This site on cobalamin adenosyltransferase, from Bacteria candidate phyla, mixes leucine, isoleucine and tyrosine side chains with exposed polar backbone. A binder has to cover the greasy surface while replacing the hydrogen bonds that the backbone would otherwise make with water. The binder here is a nanobody, numbered sequentially along its chain rather than by an antibody scheme. All structures are modeled, and the effects on binding are estimates that no experiment has tested.

Target sequence: MIMLTNKIAKVAIEDAQKEAEGLGIKISIAVVDEHGIIVNLAKMDGAFVVSPEFAYQKAYTSATLGLPTADIAKYSIPGSPYYNIVNILPGKLTTIEGGLPVIIDGNVVGGVGVGGSSDVTQDTLCAKKAVEILKAHIK

Starting nanobody: QVQLQESGGGLVQPGGSLRLSCAASGDVRNIALMGWYRQSPGKQRELVATILRNGATYHVYSVKGRFTISRENAKNAWYLQMNSLKPEDTGVYYCHALLRTPDFSWGQGTQVTVSS

Co-folded model of the target and the binder:
């Protein structure tokens, strides 16, 4: 079995950055392992200053909960048990769309987070590209 | 579907300790995070502690330093070690899971009574 490595993460990041170029956006992208430890993180030149931090939080959240960040947002409404979920680990958890888990045979092996666009659905498109590459290289 | 079963509640004197257990069965790989909630008499159910898949934990201020959430992955079990118990800790304690489907699962609750 091939593990999530810096080398594999770098390939995934490069392909996500190509997707961002094709969309006309500048992103930051983070790849973390299943514990939320950074494997690789890159900020495209000209991406928003805060985007690396958002990318990290989206990756951390999706890896450690095993869910897209967009799905968690649906359960963070007033009256739900997880209304204040982002306050559980300040600076680590986020409900902002753009984070995806990397899942192989039902097991979470890591997470990808993308930040930097004004349209978070474009962040997710770039994250999906990275996840596809990671899954193709992790057997 | 995930089923949760609490145990370990009981009657204890102030300053005593209890260890609550939560056993999970069914689709346990579907669990995103686990928490303990409690319902004190005449109050709404409130969060006590949470643990994430990577082991990161959170405890509410009123129990921090006295209670510790933990897990034992091999047994699909989660625990709440409750030390230095106070009468205001009296209530029904519920194990709770956020699922990746996503959905919620609740245990049936276990009574903790702290009195002289």
């Amino acid at each position: 079995m091939i593990m999530l490595t810096n080398k594999i993460a770098k390939v995934a990041i490069e392909d996500a950055q190509k997707e961002a170029e094709g969309l006309g956006i500048k992103i930051s992208i983070a790849v973390v392992d299943e514990h939320g430890i950074i494997v690789n993180l890159a900020k495209m030149d000209g991406a928003f200053v805060v985007s690396p931090e958002f990318a990290y939080q989206k990756a951390y959240t999706s890896a450690t909960l095993g869910l897209p960040t967009a799905d968690i947002a649906k359960y963070s409404i007033p009256g739900s048990p997880y209304y204040n979920i982002v306050n559980i680990l300040p600076g680590k958890l986020t409900t902002i769309e753009g984070g995806l888990p990397v899942i192989i045979d039902g097991n979470v092996v890591g997470g990808v987070g993308v930040g930097g666009s004004s349209d978070v659905t474009q962040d997710t498109l770039c994250a999906k590209k990275a996840v596809e590459i990671l899954k193709a290289h992790i057997k | 579907q995930v089923q949760l079963q609490e145990s370990g509640g009981g009657l204890v004197q102030p300053g005593g300790s209890l260890r609550l257990s939560c056993a999970a069965s069914g689709d346990v790989r579907n669990i995103a995070l686990m928490g303990w909630y409690r319902q004190s008499p005449g109050k709404q159910r409130e969060l006590v502690a949470t643990i994430l898949r990577n082991g990161a934990t959170y405890h509410v201020y009123s129990v921090k330093g006295r209670f510790t959430i933990s897990r034992e992955n091999a047994k699909n079990a989660w625990y709440l070690q409750m030390n230095s118990l106070k009468p205001e800790d009296t209530g029904v304690y519920y194990c709770h899971a956020l699922l990746r489907t996503p959905d919620f699962s609740w245990g049936q609750g276990t009574q903790v009574t702290v009195s002289s």

At the start, the nanobody's Leu33 in CDR1 and Leu52 in CDR2 meet target Leu65, while its Asn54 hydrogen-bonds to target His35 and Tyr60. CDR3 lies across target Tyr75, Pro81 and Tyr82. Each mutant is built on and compared with the working design, the best one so far.

## Mutant 1

With N54T, R100K and F104W, predicted binding is sharply reduced. The model finds no reliable pose, so the new contacts are unknown. Binder Asn54 and Arg100 both make hydrogen bonds in the working design, the latter to the backbone of target Gly66, and their replacements may not reach the same partners. The starting design stays.

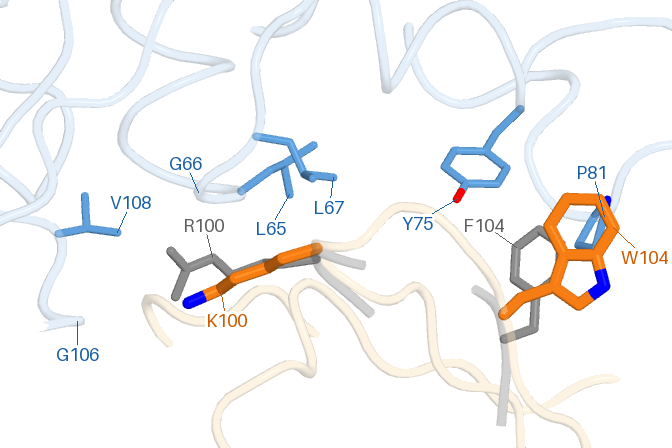
R100K and F104W near target Gly66, Leu67, Tyr75 and Pro81, with old side chains in gray, new ones in orange and target residues in blue. In every panel, a dashed line is a polar contact in that particular model; only those that persist from model to model count as bonds in the text.

## Mutant 2

L33R, T57S and F104H have a strongly negative predicted effect and are dropped. No dependable pose emerges. The nanobody's original Leu33 rests against target Leu65 and Tyr82, probably a poor place to bury a charge, though the more polar ring at binder position 104 could also contribute.

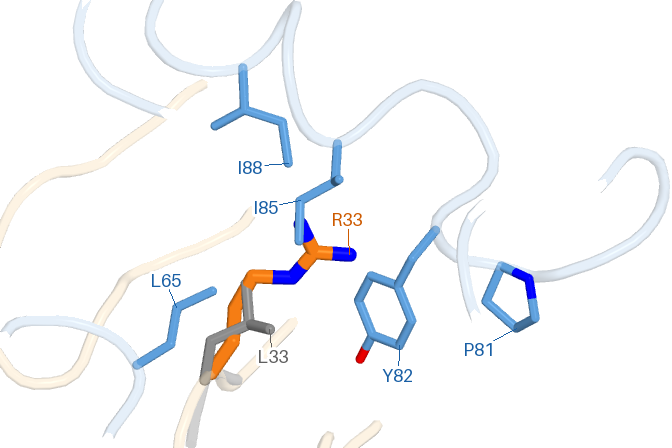
L33R, laid onto the earlier design's pose, among target Leu65, Tyr82, Ile85 and Ile88.

## Mutant 3

Pairing N54H with R100V greatly reduces predicted binding, and neither is kept. The placement is uncertain, but valine cannot reproduce the side-chain hydrogen bond from binder Arg100 to target Gly66. Histidine may also fit poorly where asparagine bridges target His35 and Tyr60.

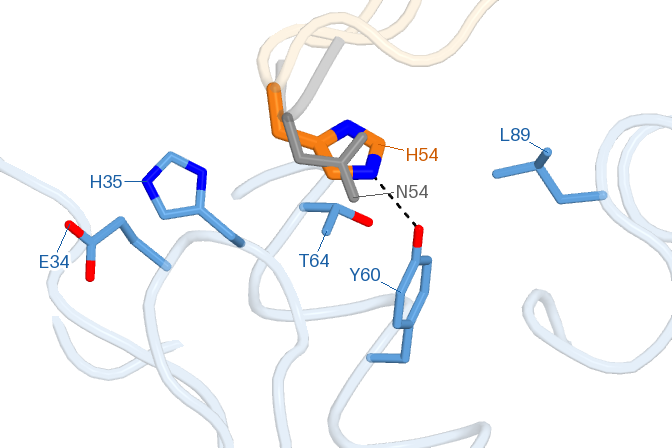
N54H beside target Glu34, His35, Tyr60 and Thr64.

## Mutant 4

For M34I, Y58G and P102L, predicted binding is improved. Binder Pro102 touches only target Tyr75, whereas leucine preserves that contact and its backbone hydrogen bond and extends to target Leu67 and Asp71. Binder Gly58 gives up most of the tyrosine's contact with target Ile88, and position 34 has no lasting contact either way. The leucine's wider coverage is a plausible cause, though it is not isolated. All three substitutions enter the working design.

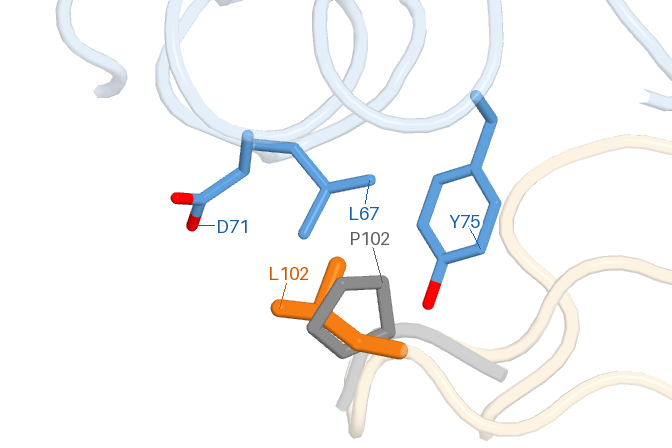
P102L with target Leu67, Asp71 and Tyr75.

## Mutant 5

The predicted effect of A97I with T101S is strongly positive, and both are carried forward. Neither new residue touches the target consistently, so direct contacts do not explain the gain. Elsewhere, binder Ala32, Leu33 and Arg53 pick up target Leu65, Ile85 and Val108, respectively, while some contact with target Tyr75 and Tyr82 is lost. The substitutions may act by reshaping or steadying CDR3.

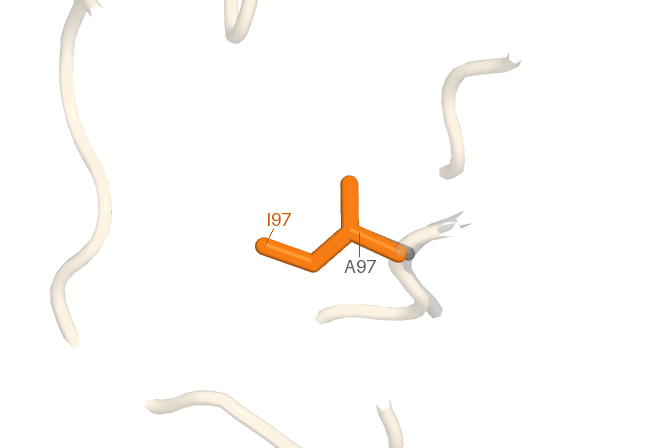
A97I in the nanobody, with no target residue close enough to be drawn.

## Mutant 6

R53K and F104L leave predicted binding essentially unchanged. Binder Lys53 hydrogen-bonds to the backbone of target Ala63 in place of Thr64 and loses the arginine's contacts with target Leu65 and Val108. Binder Leu104 settles against target Tyr75 and Tyr82, where phenylalanine only grazes the latter. Gains and losses may cancel, and the working design stays as it is.

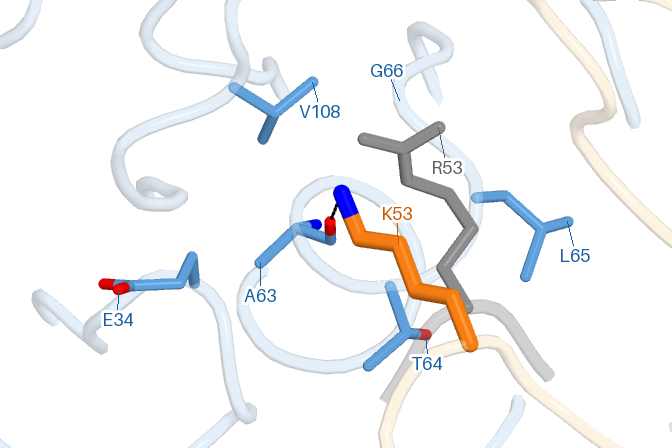
R53K near target Ala63, Thr64, Leu65 and Val108.

## Mutant 7

When L52N accompanies F104L, predicted binding is greatly reduced, so the pair is set aside. Binder Leu52 fills a largely nonpolar patch formed by target Tyr60, Thr64, Leu89 and Leu93, which asparagine hardly engages. Since F104L is tolerated in mutant 6, the polar residue at position 52 is the likelier cause.

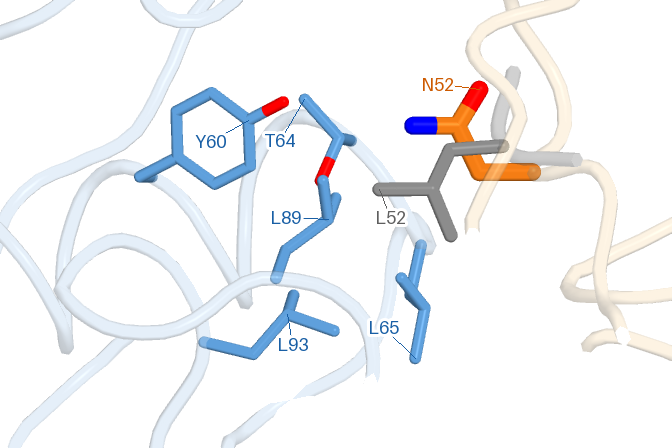
L52N among target Tyr60, Thr64, Leu65, Leu89 and Leu93.

## Mutant 8

A32V and R100S together have a large negative predicted effect. Serine is too short to replace the hydrogen bonds from binder Arg100 to the backbone of target Gly66 and Gly106, which probably accounts for part of the loss. Binder Val32 keeps target Leu65 but loses Leu67. Neither substitution is retained.

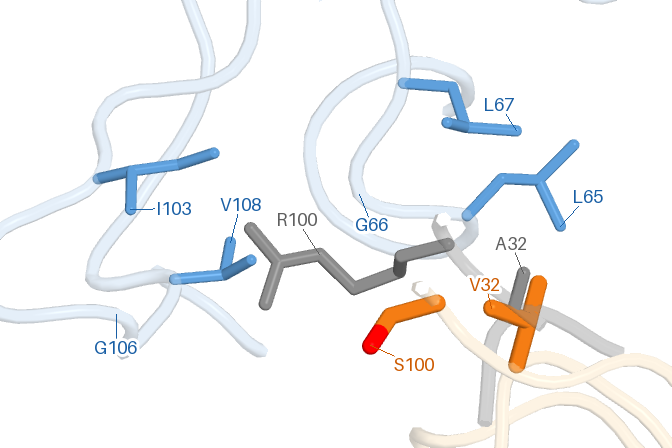
R100S and A32V near target Leu65, Gly66, Leu67 and Gly106.

## Mutant 9

With L98V and L102S, predicted binding is steeply reduced, and the mutant is discarded. Binder Val98 still reaches target Tyr82, although nearby binder His96 loses its hydrogen bond to that tyrosine. Serine at position 102 only brushes target Leu67 and Asp71. The shorter side chains appear to leave this surface poorly covered.

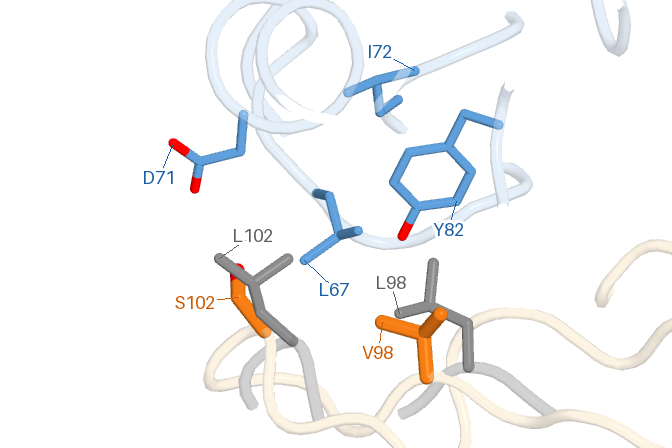
L98V and L102S with target Leu67, Asp71, Ile72 and Tyr82.

## Mutant 10

T50S plus G58N gives a strongly negative predicted effect and is not adopted. Without a trustworthy pose, any explanation is tentative. Binder Thr50 lies against target Ile88, and serine lacks its methyl group, while binder Asn58 would bring a polar amide toward target Ile88 and Leu89.

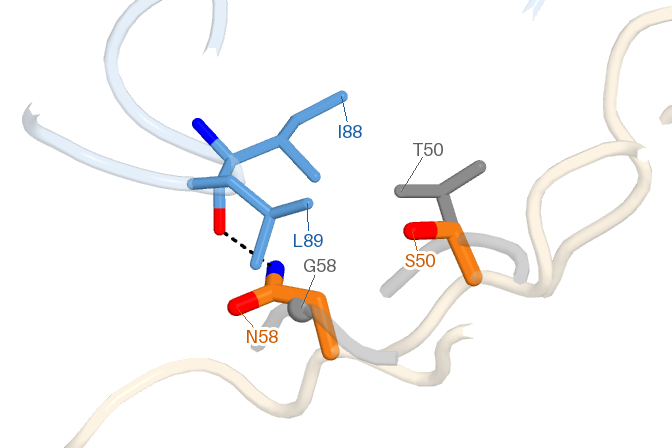
G58N and T50S beside target Ile88 and Leu89.

## Mutant 11

Combining R53H and L98Y sharply reduces predicted binding. Binder Tyr98 adds target Leu67 and Tyr75 to the existing Tyr82 contact. However, binder His53 only skims target Thr64, losing the backbone hydrogen bond there and the contacts with target Leu65 and Val108. Binder Leu52 and Arg100 also lose interactions, so the disturbance seems to outweigh the added aromatic surface. Both substitutions are dropped.

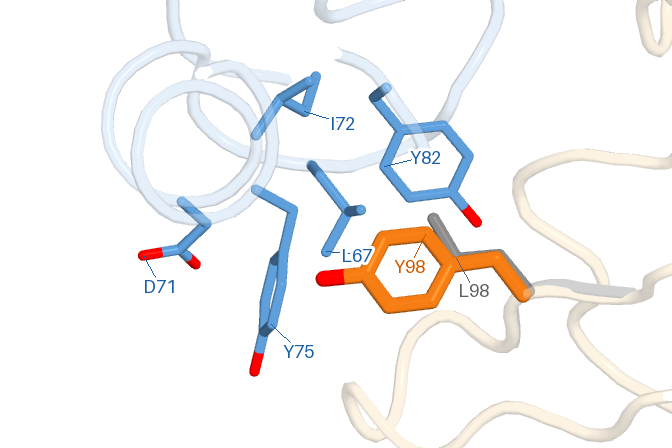
L98Y among target Leu67, Ile72, Tyr75 and Tyr82.

## Mutant 12

For L33D, R100K and L102R, the predicted effect is strongly negative. The nanobody shifts, its Asp33 and Arg102 make only glancing contacts, and its Lys100 keeps none of the arginine's hydrogen bonds. Charges probably suit the surface around target Leu65 and Leu67 poorly. The working design stands.

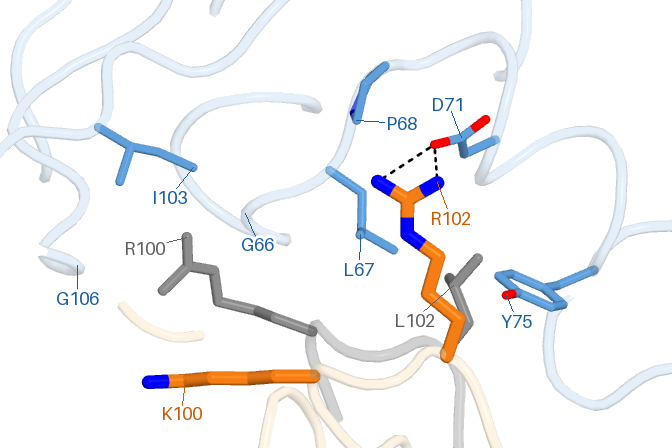
L102R and R100K near target Gly66, Leu67, Asp71, Tyr75 and Gly106.

## Mutant 13

A32L, G58E and H96G leave predicted binding greatly reduced, and none goes forward. The complex cannot be modeled with confidence. Removing binder His96 eliminates its hydrogen bond to target Tyr82, leucine may crowd target Leu65 and Leu67, and glutamate would place a charge near target Ile88. Any of these could matter.

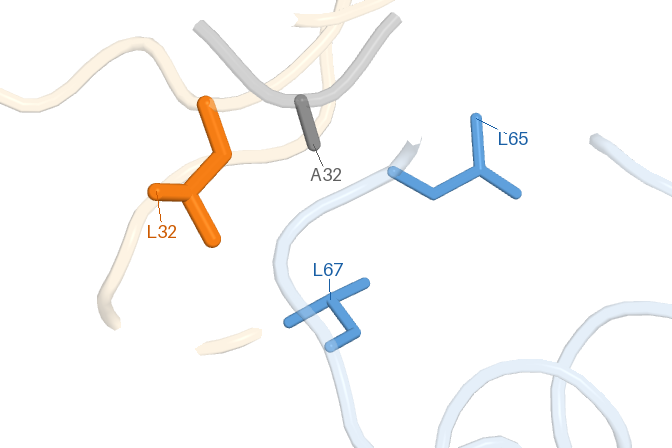
A32L next to target Leu65 and Leu67.

## Mutant 14

The predicted effect of T50W and H96I is large and negative, so both are rejected. Here too the pose is unresolved. Tryptophan may be too bulky where binder Thr50 meets target Ile88, and isoleucine cannot replace the histidine's hydrogen bond to target Tyr82.

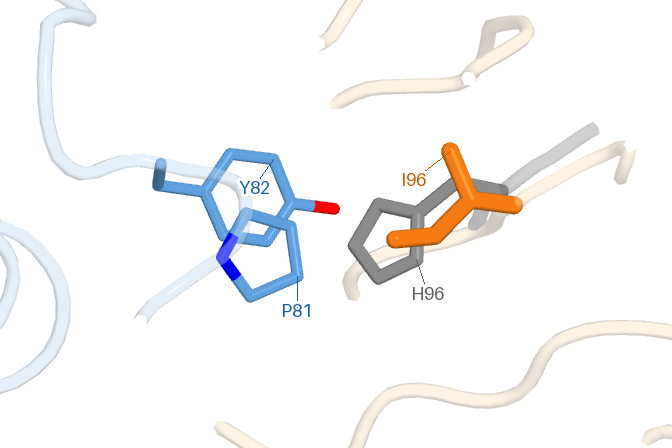
H96I beside target Pro81 and Tyr82.

## Mutant 15

With A32S and L102M, predicted binding is improved. Binder Ser32 trades the alanine's nonpolar contacts for a hydrogen bond to the backbone of target Leu65. The longer, flexible Met102 of the binder keeps target Leu67 and Asp71 and also reaches Tyr75, while binder Phe104 regains target Tyr75 and Pro81. Either substitution could supply the gain, and both join the working design.

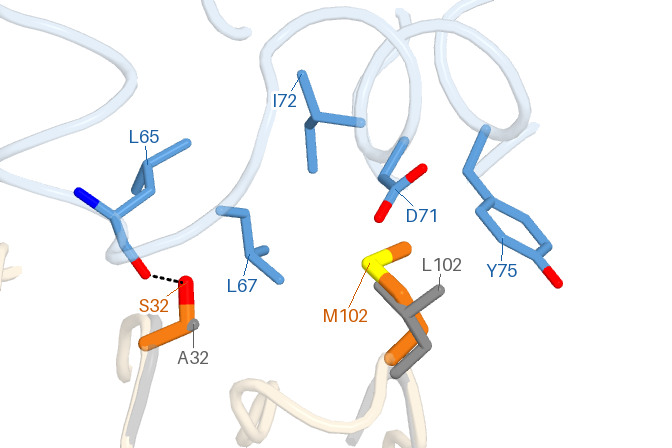
L102M and A32S with target Leu65, Leu67, Asp71 and Tyr75.

## Mutant 16

S32K and N54H sharply reduce predicted binding and are not kept. Binder Lys32 touches target Leu67 but loses the serine's hydrogen bond. Binder His54 rests against target Glu34 and His35 without the asparagine's hydrogen bonds, and binder Leu52 slips off target Thr64, Leu89 and Leu93. The larger side chains probably disrupt a close polar fit.

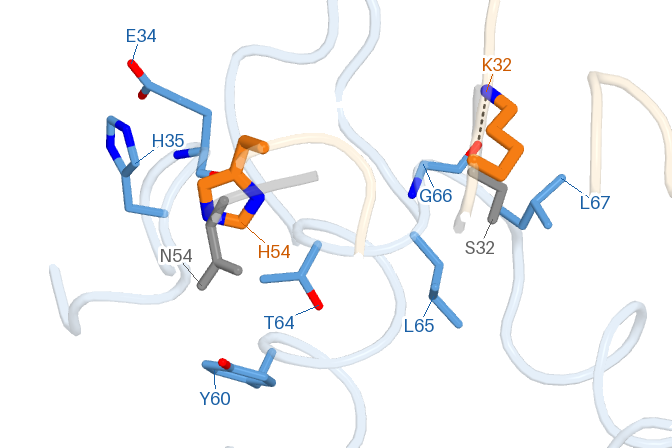
N54H and S32K near target Glu34, His35, Tyr60, Leu65 and Leu67.

## What the predictions favor

The best design overall is mutant 15, which carries A32S, M34I, Y58G, A97I, T101S and P102M relative to the start. Its predicted binding is greatly improved over the starting nanobody, and its interface is modeled with confidence.

Final nanobody: QVQLQESGGGLVQPGGSLRLSCAASGDVRNISLIGWYRQSPGKQRELVATILRNGATGHVYSVKGRFTISRENAKNAWYLQMNSLKPEDTGVYYCHILLRSMDFSWGQGTQVTVSS

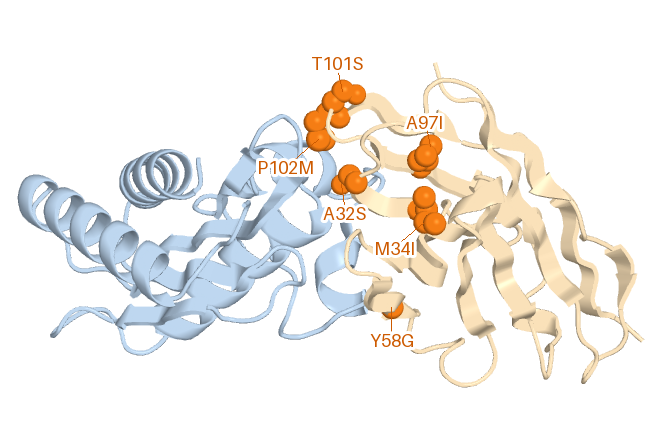
The whole final complex, with the target in pale blue, the nanobody in pale orange and side chains that differ from the start as orange spheres.

Because every mutant combines substitutions, preferences at single positions are inferences. The predictions favor hydrophobic side chains at binder positions 33, 52 and 102: leucine against target Leu65 and Tyr82, leucine against target Leu89 and Leu93, and methionine or leucine against target Leu67. Binder Thr50, Leu98 and Phe104 extend this cover, with leucine apparently tolerated at 104. Binder Ile97 and Ser101 are favored as a pair despite having no steady target contact.

Around that cover, the models favor polar groups of suitable length, most aimed at the target's backbone. Binder Ser32 bonds to target Leu65, binder Asn54 to target His35 and Tyr60, binder His96 to target Tyr82, and binder Arg100 to target Gly66 and Gly106. Binder position 53 suits a long arginine, or perhaps lysine, beside target Thr64. The predictions argue against charged or small polar residues at binder positions 33, 52 and 102, bulk at 32, and replacements that give up the hydrogen bonds at 54, 96 and 100.